# Mutating a minibinder against YihA/YsxC

The target was the ribosome biogenesis GTP-binding protein YihA/YsxC from Mycoplasmoides.

Target sequence: MARFIIAVTEVEQYPHHDLFECCLIGRSNVGKSSIINALAKSNIAYISKTPGRTQTTNFYDFESFWLIDLPGYGYAKVNSEKREQLTTIIDQYINNRAQLISVIHVCDINVLSKQDLEVKNYLITKFDNYLLVLNKIDKLSYSQQQKQLNLFVNKMNLPLSKILLVSAKKKEQTIKLLNIMKVWTKK

Starting minibinder: MTEEERLERYQREMSRLAWKRLLKQGLYFIHKDGNYYIYDIDTGEKVASFSSFEDFMKYIERR

Predicted starting complex, target first:
């Protein structure tokens, strides 16, 4: 049974365990908490509608691996000091956590931004186990989903094998995502 | 891939090896502000520190 462990802001606070880690990274409001809850089949991640709330690195125990929820990047409604703090928190985890072997980059299928491309480029230089997850597909028809998928393939310069469309409401898709993470984190 | 990116990947791979080796000995490390600090998991006491990746890895290789 998946469970929340701790929310931290400093490297010294990171919990100790003997499993590999996979992290979620994405813009604010991209729906990471909904994905976490769908993966866990439980409401273990808080879903906030209030931007600017204190941002932490959240650790979840998924039994065979740990899932780490990083603060959202690209808060347009925060000052430059807060934005630098968020970047520092993300960078400290990415660069300090030896157990981190895989990354799930979550984007909104409806919004391709230059910041998402920059983050993709940052991540693929560091990790072989990279997956782009396109969320918020529920309002798009199959044809519209395919159109947006092709846009992301071309603009992000990623093969289809590195992209997965996900709805938190569609069990098959969240099971597939969970299995990918289990394969990556297998000892 | 640039030489800087290759070095970073190498250091990440070696840091994972370091983590595995230290964990078997009841130790963990923190990399912060260019320094590597090694702690005992049970007591929380610092057992060593290094100001370079190279010196850190020399310590790991001896363990």
């Amino acid at each position: 049974m998946a469970r929340f462990i701790i929310a931290v802001t400093e490297v010294e606070q990171y919990p100790h365990h003997d499993l590999f880690e996979c992290c979620l990274i994405g813009r604010s409001n991209v729906g990471k908490s909904s994905i976490i809850n769908a993966l866990a089949k439980s409401n273990i991640a808080y879903i906030s509608k209030t931007p600017g709330r204190t941002q932490t690195t959240n650790f979840y125990d998924f039994e065979s691996f740990w899932l780490i929820d990083l603060p959202g990047y690209g808060y347009a409604k925060v000052n430059s000091e807060k934005r630098e703090q968020l970047t520092t928190i993300i960078d400290q985890y990415i660069n300090n956590r030896a157990q981190l072997i895989s990354v799930i980059h979550v984007c909104d299928i409806n919004v391709l931004s230059k910041q998402d491309l920059e983050v993709k480029n940052y991540l693929i230089t560091k990790f072989d186990n990279y997956l782009l997850v396109l969320n918020k597909i529920d309002k798009l028809s199959y044809s519209q989903q395919q159109k947006q998928l092709n846009l992301f393939v071309n603009k992000m310069n990623l093969p289809l094998s590195k992209i997965l469309l996900v709805s938190a409401k569609k069990k098959e898709q969240t099971i597939k995502l969970l299995n990918i993470m289990k394969v990556w984190t297998k000892k | 891939m640039t030489e800087e990116e290759r070095l970073e990947r190498y250091q990440r791979e070696m840091s994972r090896l370091a983590w595995k080796r230290l964990l078997k000995q009841g130790l963990y490390f923190i990399h912060k502000d260019g320094n590597y600090y090694i702690y005992d998991i049970d007591t929380g006491e610092k057992v060593a520190s290094f100001s370079s990746f190279e010196d850190f890895m020399k310590y790991i290789e001896r363990r």

All structures and binding outcomes described here were computed, and none was measured in an experiment.

## Step 1: S15R

Predicted affinity increased with S15R. Ser15, in the binder's first helix, had only grazed the target's Ala98, whereas the much longer arginine reached the backbone of target Asn95 and made a hydrogen bond. A guanidinium group is a good donor for backbone carbonyls, so the gain plausibly came from giving a nearly idle position the reach to use one. This design became the parent.

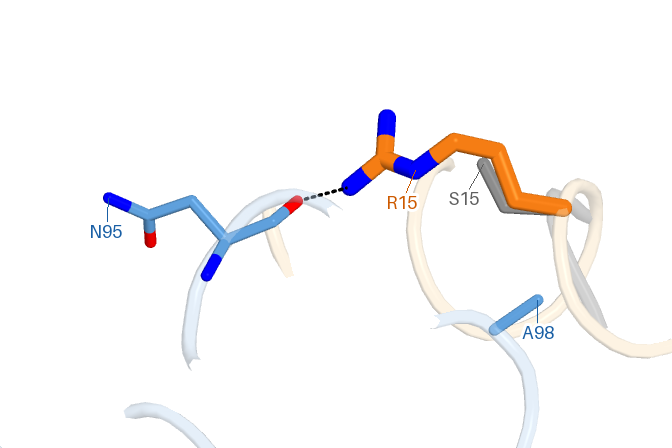
S15R near target Asn95 and Ala98, with the old side chain in gray, the new one in orange and the target's residues in blue. Dashes in these pictures mark polar contacts in a single prediction; the text follows the consensus of the predictions, so the two can differ.

## Step 2: L23Y, Y39K and G44K

Together, L23Y, Y39K and G44K left predicted affinity about the same. Binder Leu23, in the first helix, had rested against the target's Asp18, and tyrosine extended that contact to the neighboring His17. Position 39, in the binder's second strand, had no lasting contact as either tyrosine or lysine, and the new Lys44, in a loop, just brushed target His16. The extra touches along this target loop brought no net benefit, and the parent was kept.

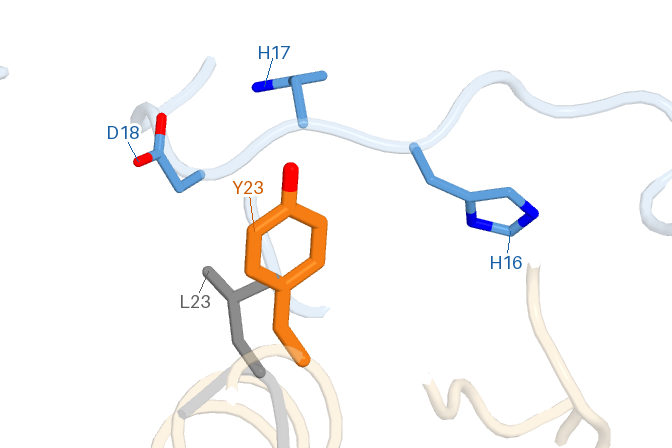
L23Y beside target His16, His17 and Asp18.

## Step 3: L7E

L7E made no appreciable difference to predicted affinity. Position 7 lay in the binder's first helix, but neither leucine nor glutamate engaged the target, which probably explains why so large a change in chemistry was tolerated. The mutation was not retained.

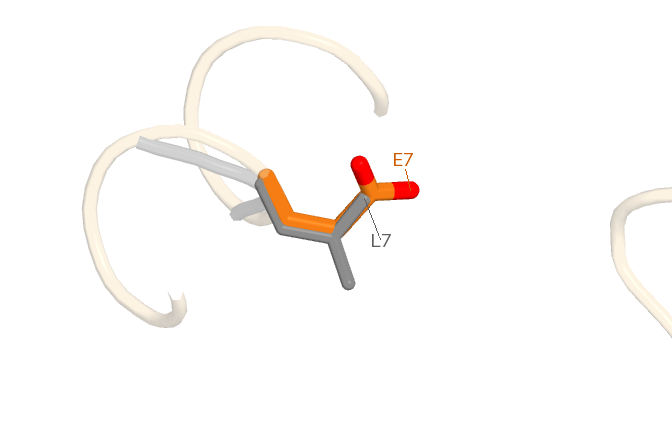
L7E, with no target residue near enough to be drawn.

## Step 4: E8D

Shortening one acidic side chain, E8D, increased predicted affinity. Glu8, in the binder's first helix, had both lain against target Lys126 and formed a salt bridge with it. Aspartate kept the salt bridge and gave up the packing. Farther away, binder Lys32 gained packing against target Glu12 and binder Ile41 against target His16, while a backbone hydrogen bond between binder His31 and target Asn96 disappeared.

The shorter link to Lys126 may have let the binder settle a little differently, although the local contacts alone did not explain the gain. Asp8 joined Arg15 in the parent.

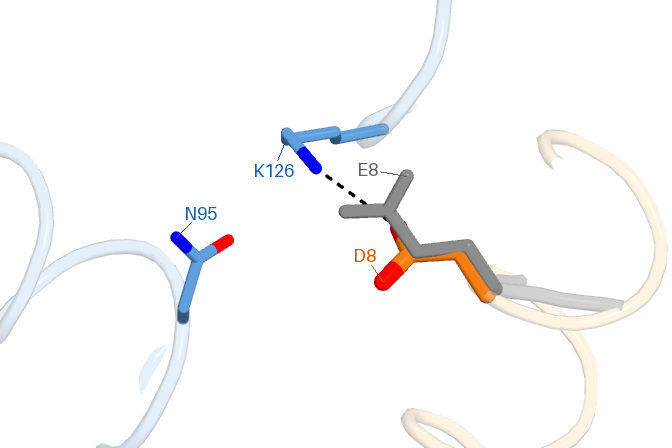
E8D with target Asn95 and Lys126.

## Step 5: K32T

Predicted affinity decreased with K32T. Lys32, in the binder's first strand, had lain along Glu12 of a target helix and paired with its carboxylate. Threonine touched the adjacent target Val11 instead, but it was short and uncharged, and the salt bridge was gone. A small nonpolar contact was apparently a poor exchange for the ion pair, and the parent kept its lysine.

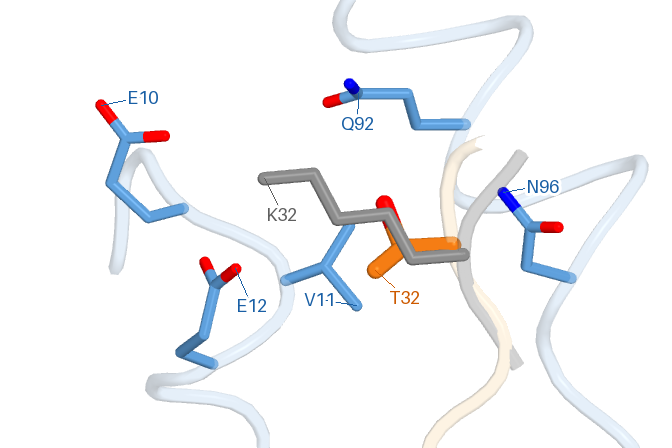
K32T among target Glu10, Val11, Glu12, Gln92 and Asn96.

## Step 6: K32E

K32E, a charge reversal at the same position, decreased predicted affinity sharply. In place of the lysine's salt bridge and packing, the binder now held a carboxylate close to that of target Glu12. Read with the previous step, this suggested an electrostatic order of preference at position 32: positive, then neutral, then negative. The mutation was discarded.

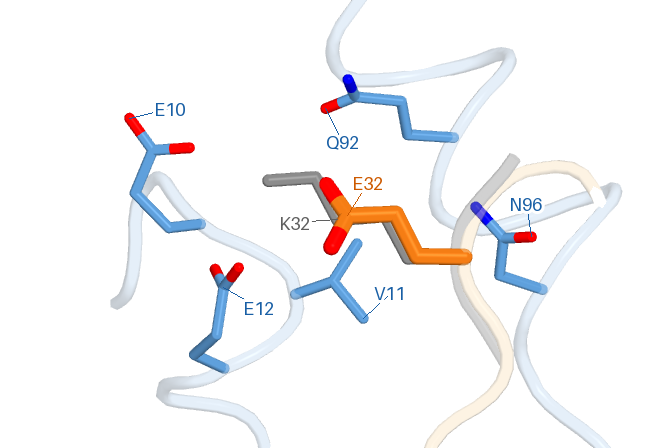
K32E in the neighborhood of target Glu10, Val11, Glu12, Gln92 and Asn96.

## Step 7: K20R, Y28F and H31D

The combination of K20R, Y28F and H31D brought a large decrease in predicted affinity. In the parent, Lys20 of the first helix had leaned on target Phe20. In the first strand, Tyr28 had contacted target His16, and His31 had both touched and hydrogen-bonded to target Asn96.

The variant could not be placed reliably on the target, so its new contacts were unknown. Removing the tyrosine hydroxyl, putting an acid beside Asn96 or enlarging the basic group at position 20 could each have contributed. None of the mutations was carried forward.

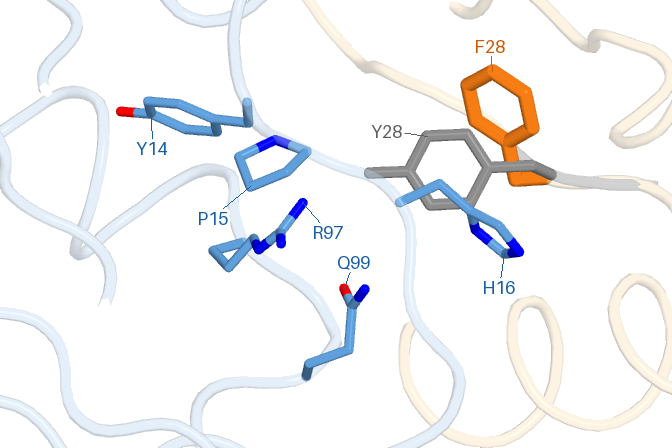
Y28F, with the variant overlaid on the parent's pose, near target Tyr14, Pro15, His16, Arg97 and Gln99.

## Step 8: L23H

With L23H, predicted affinity was essentially unchanged. Histidine sat against target Asp18 as leucine had, without adding a hydrogen bond or salt bridge. Along with the tyrosine in step 2, this suggested that binder position 23 made an undemanding contact that several fairly large side chains could supply. Leu23 stayed.

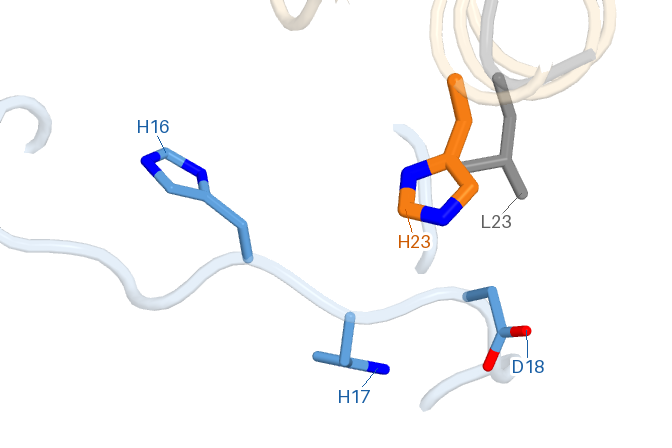
L23H next to target His16, His17 and Asp18.

## Step 9: R12Y

R12Y decreased predicted affinity by a large margin. Arg12, in the binder's first helix, had hydrogen-bonded to the backbone of target Ile94 and to Asn95, and had fitted against Ile94 and Lys126 despite sharing the lysine's positive charge. Tyrosine made different contacts, bonding to the backbone of target Arg97 and Leu100 and resting against Phe127.

Those contacts looked reasonable, and the charge conflict had gone, yet they did not compensate. The site seemed to prefer a flexible side chain with several hydrogen-bond donors to a rigid ring with a hydroxyl. The parent was unchanged.

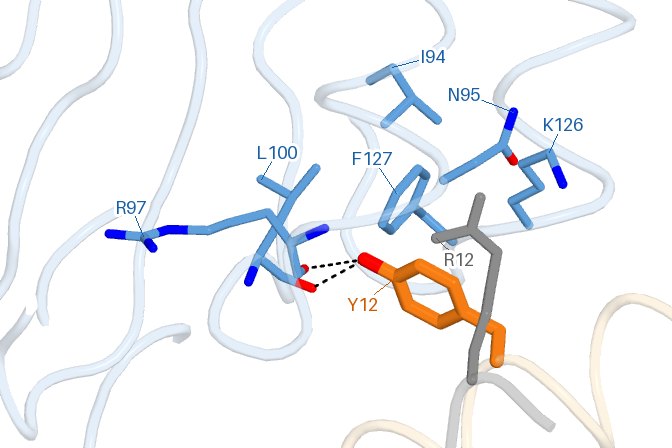
R12Y surrounded by target Ile94, Asn95, Arg97, Leu100, Lys126 and Phe127.

## Step 10: R12A, L23M and I41N

Predicted affinity decreased when R12A, L23M and I41N were made together. Alanine lost the arginine's interactions with target Ile94, Asn95 and Lys126 and replaced them with nothing. Met23 preserved the contact with target Asp18, and Asn41, in a binder loop, traded packing against target His16 for a hydrogen bond to it. Binder Arg16 also gained hydrogen bonds to the backbone of target Ala98 and Leu100.

Given step 9, the loss of Arg12 was the likeliest cause, though it was not isolated here. The smaller decrease than with tyrosine might have reflected compensation elsewhere, or the strain of fitting a ring. The set was dropped.

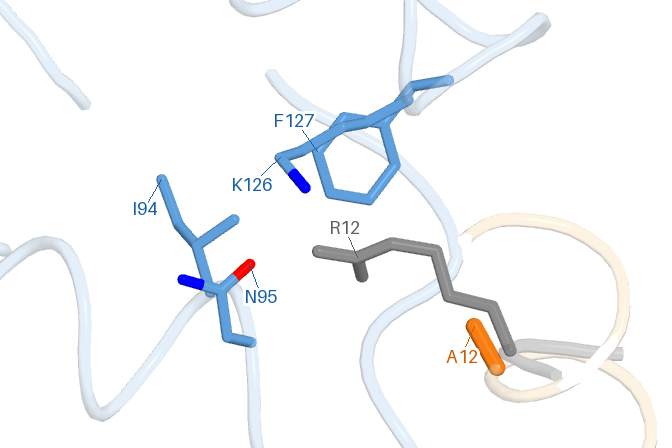
R12A with target Ile94, Asn95, Lys126 and Phe127.

## Step 11: Y28R, K32W and D33E

Y28R, K32W and D33E jointly produced a steep decrease in predicted affinity. Binder Arg28 still lay against target His16. Trp32 contacted target Val11 and Gln92 but gave up the salt bridge to Glu12. In the following binder loop, Asp33 had skimmed target Gln92 and Asn96, and glutamate skimmed only Asn96. Packing was also lost between binder Arg16 and target Ile101, and between binder His31 and target Asn96.

The missing positive charge at position 32 fitted steps 5 and 6, but the other mutations may have shared the cost. All three were set aside.

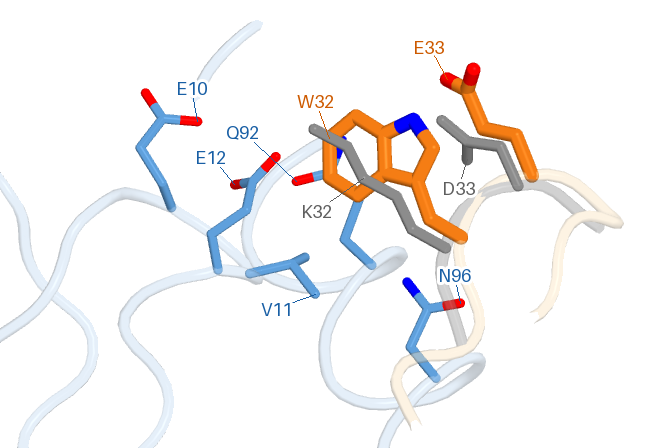
K32W and D33E near target Glu10, Val11, Glu12, Gln92 and Asn96.

## Step 12: F29Y

Adding a hydroxyl through F29Y decreased predicted affinity. Both rings, projecting from the binder's first strand, lay against target Ala98, and the hydroxyl found no hydrogen-bond partner on the target. Elsewhere, binder Trp19 lost contact with target Leu19, while binder Arg16 gained a hydrogen bond to the backbone of target Leu100 and binder Lys32 a salt bridge to target Glu10.

These mixed changes gave no clear explanation, though extra bulk or polarity beside Ala98 may have been unwelcome. The parent retained Phe29.

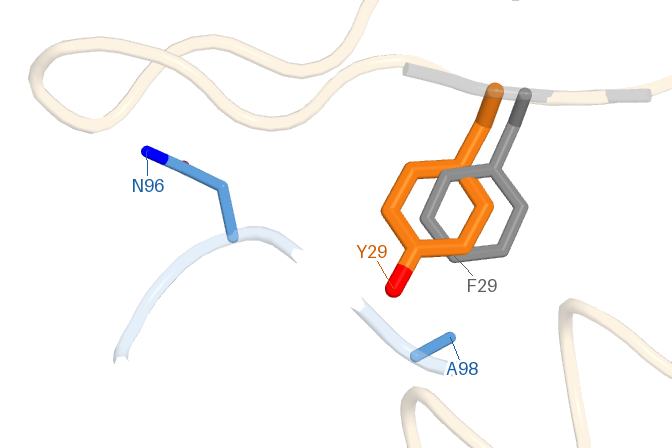
F29Y beside target Asn96 and Ala98.

## Step 13: W19E

Predicted affinity decreased drastically with W19E. Trp19, in the binder's first helix, had spread its indole across two target loops, touching Asp18, Leu19 and Phe20 in one and Ala98 and Gln99 in the other. With glutamate, no dependable binding pose emerged. The mutation removed a broad nonpolar surface and would have put a negative charge near target Asp18, and either effect could have undone what appeared to be a central anchor. Trp19 was kept.

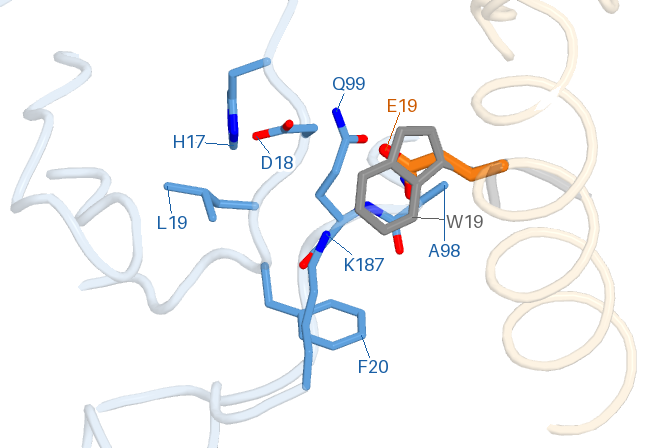
W19E, with the variant superimposed on the parent's pose, among target His17, Asp18, Leu19, Phe20, Ala98, Gln99 and Lys187.

## Step 14: L17K, F29L and H31A

The combination of L17K, F29L and H31A increased predicted affinity. Position 17, in the binder's first helix, stayed clear of the target before and after. In the first strand, Leu29 only grazed target Ala98, where phenylalanine had made fuller contact. Ala31 gave up the histidine's hydrogen bond and packing with target Asn96, keeping just a light touch on that residue and on target Val11.

Direct contacts at the mutated positions thus weakened and did not account for the improvement. Smaller side chains may have let the strand seat more comfortably, which would fit the decrease with Tyr29, but no single mutation could be credited. All three passed into the parent.

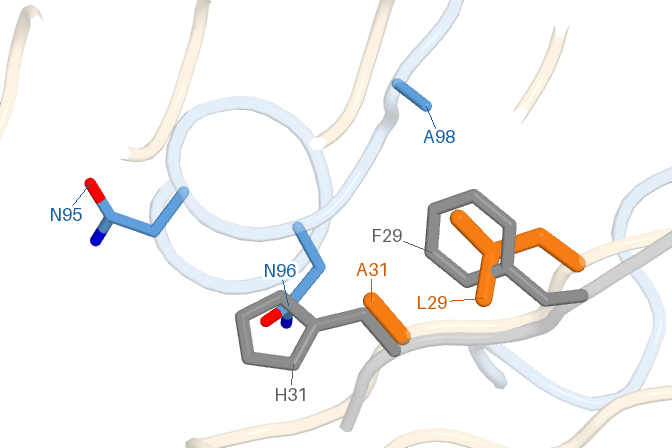
H31A and F29L with target Asn95, Asn96 and Ala98.

## Step 15: L7E, K20Q and D42K

Predicted affinity held roughly level with L7E, K20Q and D42K. Binder position 7 again made no lasting contact, nor did loop position 42 with either charge. Gln20 lay against target Phe20 just as lysine had, suggesting that this contact depended more on the side chain's aliphatic stem than on its charge. The parent stayed as it was.

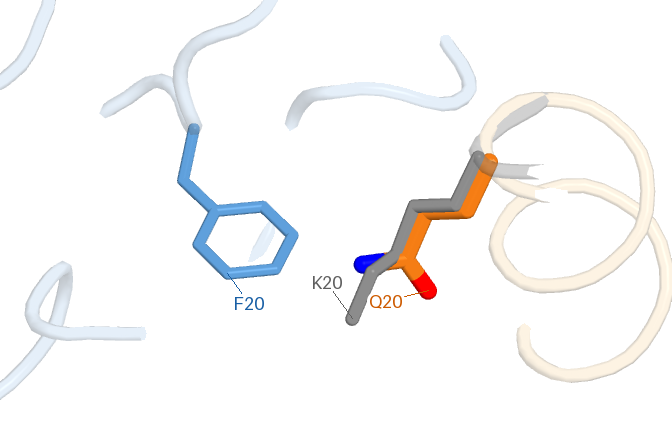
K20Q against target Phe20.

## Step 16: G44K

On its own, G44K had little effect on predicted affinity. Neither glycine nor lysine at this binder loop position engaged the target, and the faint contact with target His16 from step 2 did not recur. With no evident partner for the added charge, the neutral result was unsurprising, and Gly44 remained.

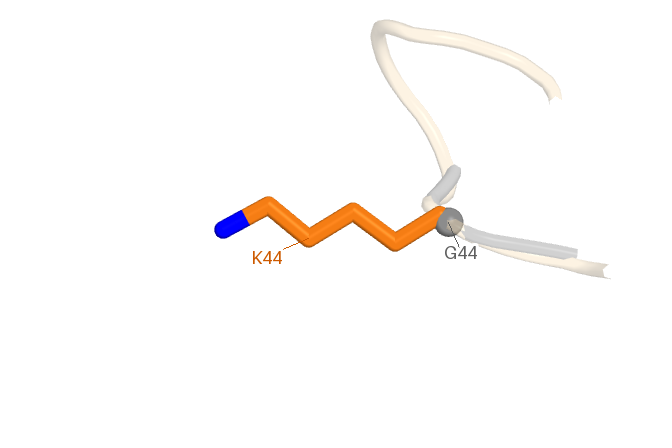
G44K, with no target residue within drawing range.

## Step 17: D33V

A large decrease in predicted affinity followed D33V. The backbone hydrogen bond between this binder loop position and target Asn96 survived. Binder Ile30 gained contact with target Val11, and binder Arg12 lost its packing against target Lys126.

Such modest changes did not explain the size of the drop. Aspartate often stabilizes tight turns, whereas β-branched valine fits them poorly, so the cost may have lain in the binder's own loop. Asp33 was retained.

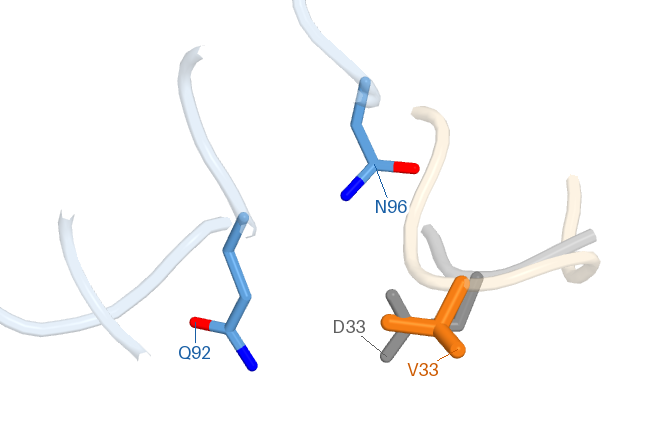
D33V near target Gln92 and Asn96.

## Step 18: R21K

R21K left predicted affinity about where it was. The mutation preserved a positive charge in the binder's first helix, at a position where neither side chain had a persistent target contact. It was not adopted.

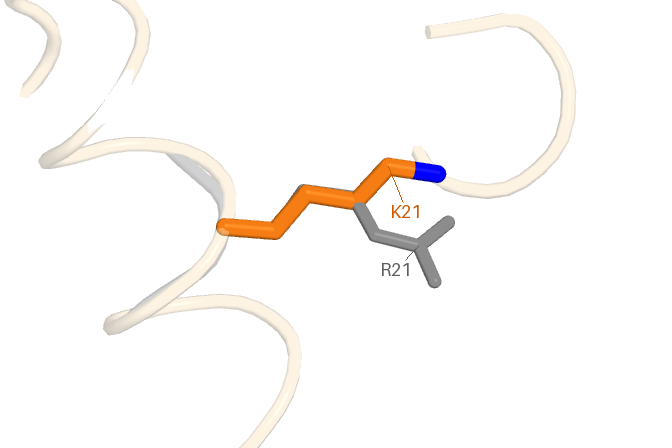
R21K, with no target residue close enough to show.

## The final design

The best design was the parent established in step 14, carrying E8D, S15R, L17K, F29L and H31A. Its predicted affinity was much higher than that of the starting design, and its interface was modelled with confidence.

Final minibinder: MTEEERLDRYQREMRRKAWKRLLKQGLYLIAKDGNYYIYDIDTGEKVASFSSFEDFMKYIERR

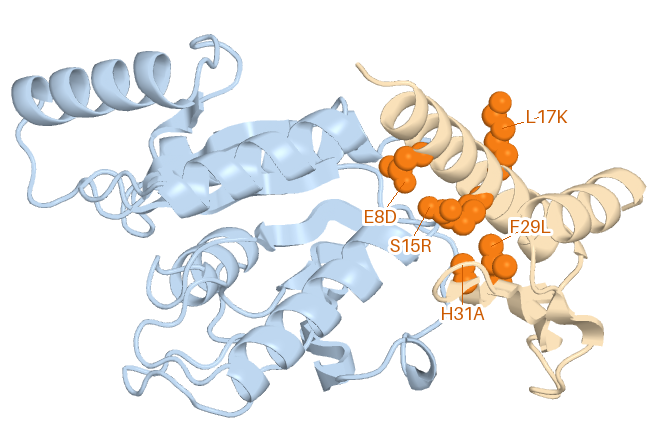
The whole final complex, with the target in pale blue, the binder in pale orange and the side chains that differ from the start as orange spheres.

## What this target wanted from a binder

The predictions favored a helix presenting arginines to the target's backbone, alongside a large aromatic anchor. Binder Arg12 bonded to target Ile94 and Asn95, Arg15 to Asn95, and Trp19 bridged the loops containing Phe20 and Ala98. Binder Arg9, never mutated, bonded to the backbone of target Ile124 and Thr125 and paired with Asp128. Opposite target Lys126, aspartate was preferred to glutamate at binder position 8.

On the first strand and its adjoining loop, the predictions favored Lys32 facing target Glu12, and aspartate at position 33. The smaller Leu29 and Ala31 were supported only as a set with Lys17. Binder Tyr28 ended up against target His16, hydrogen-bonded to Arg97, Gln99 and the backbone of Pro15, but was never varied alone.

The changes to avoid were an acid at binder position 19, a neutral or especially an acidic residue at 32, loss of Arg12, tyrosine at 29 and valine at 33. Positions 20 and 23 tolerated some variety in their packing, and mutations at 7, 21, 39, 42 and 44, largely out of the target's reach, offered no predicted gain.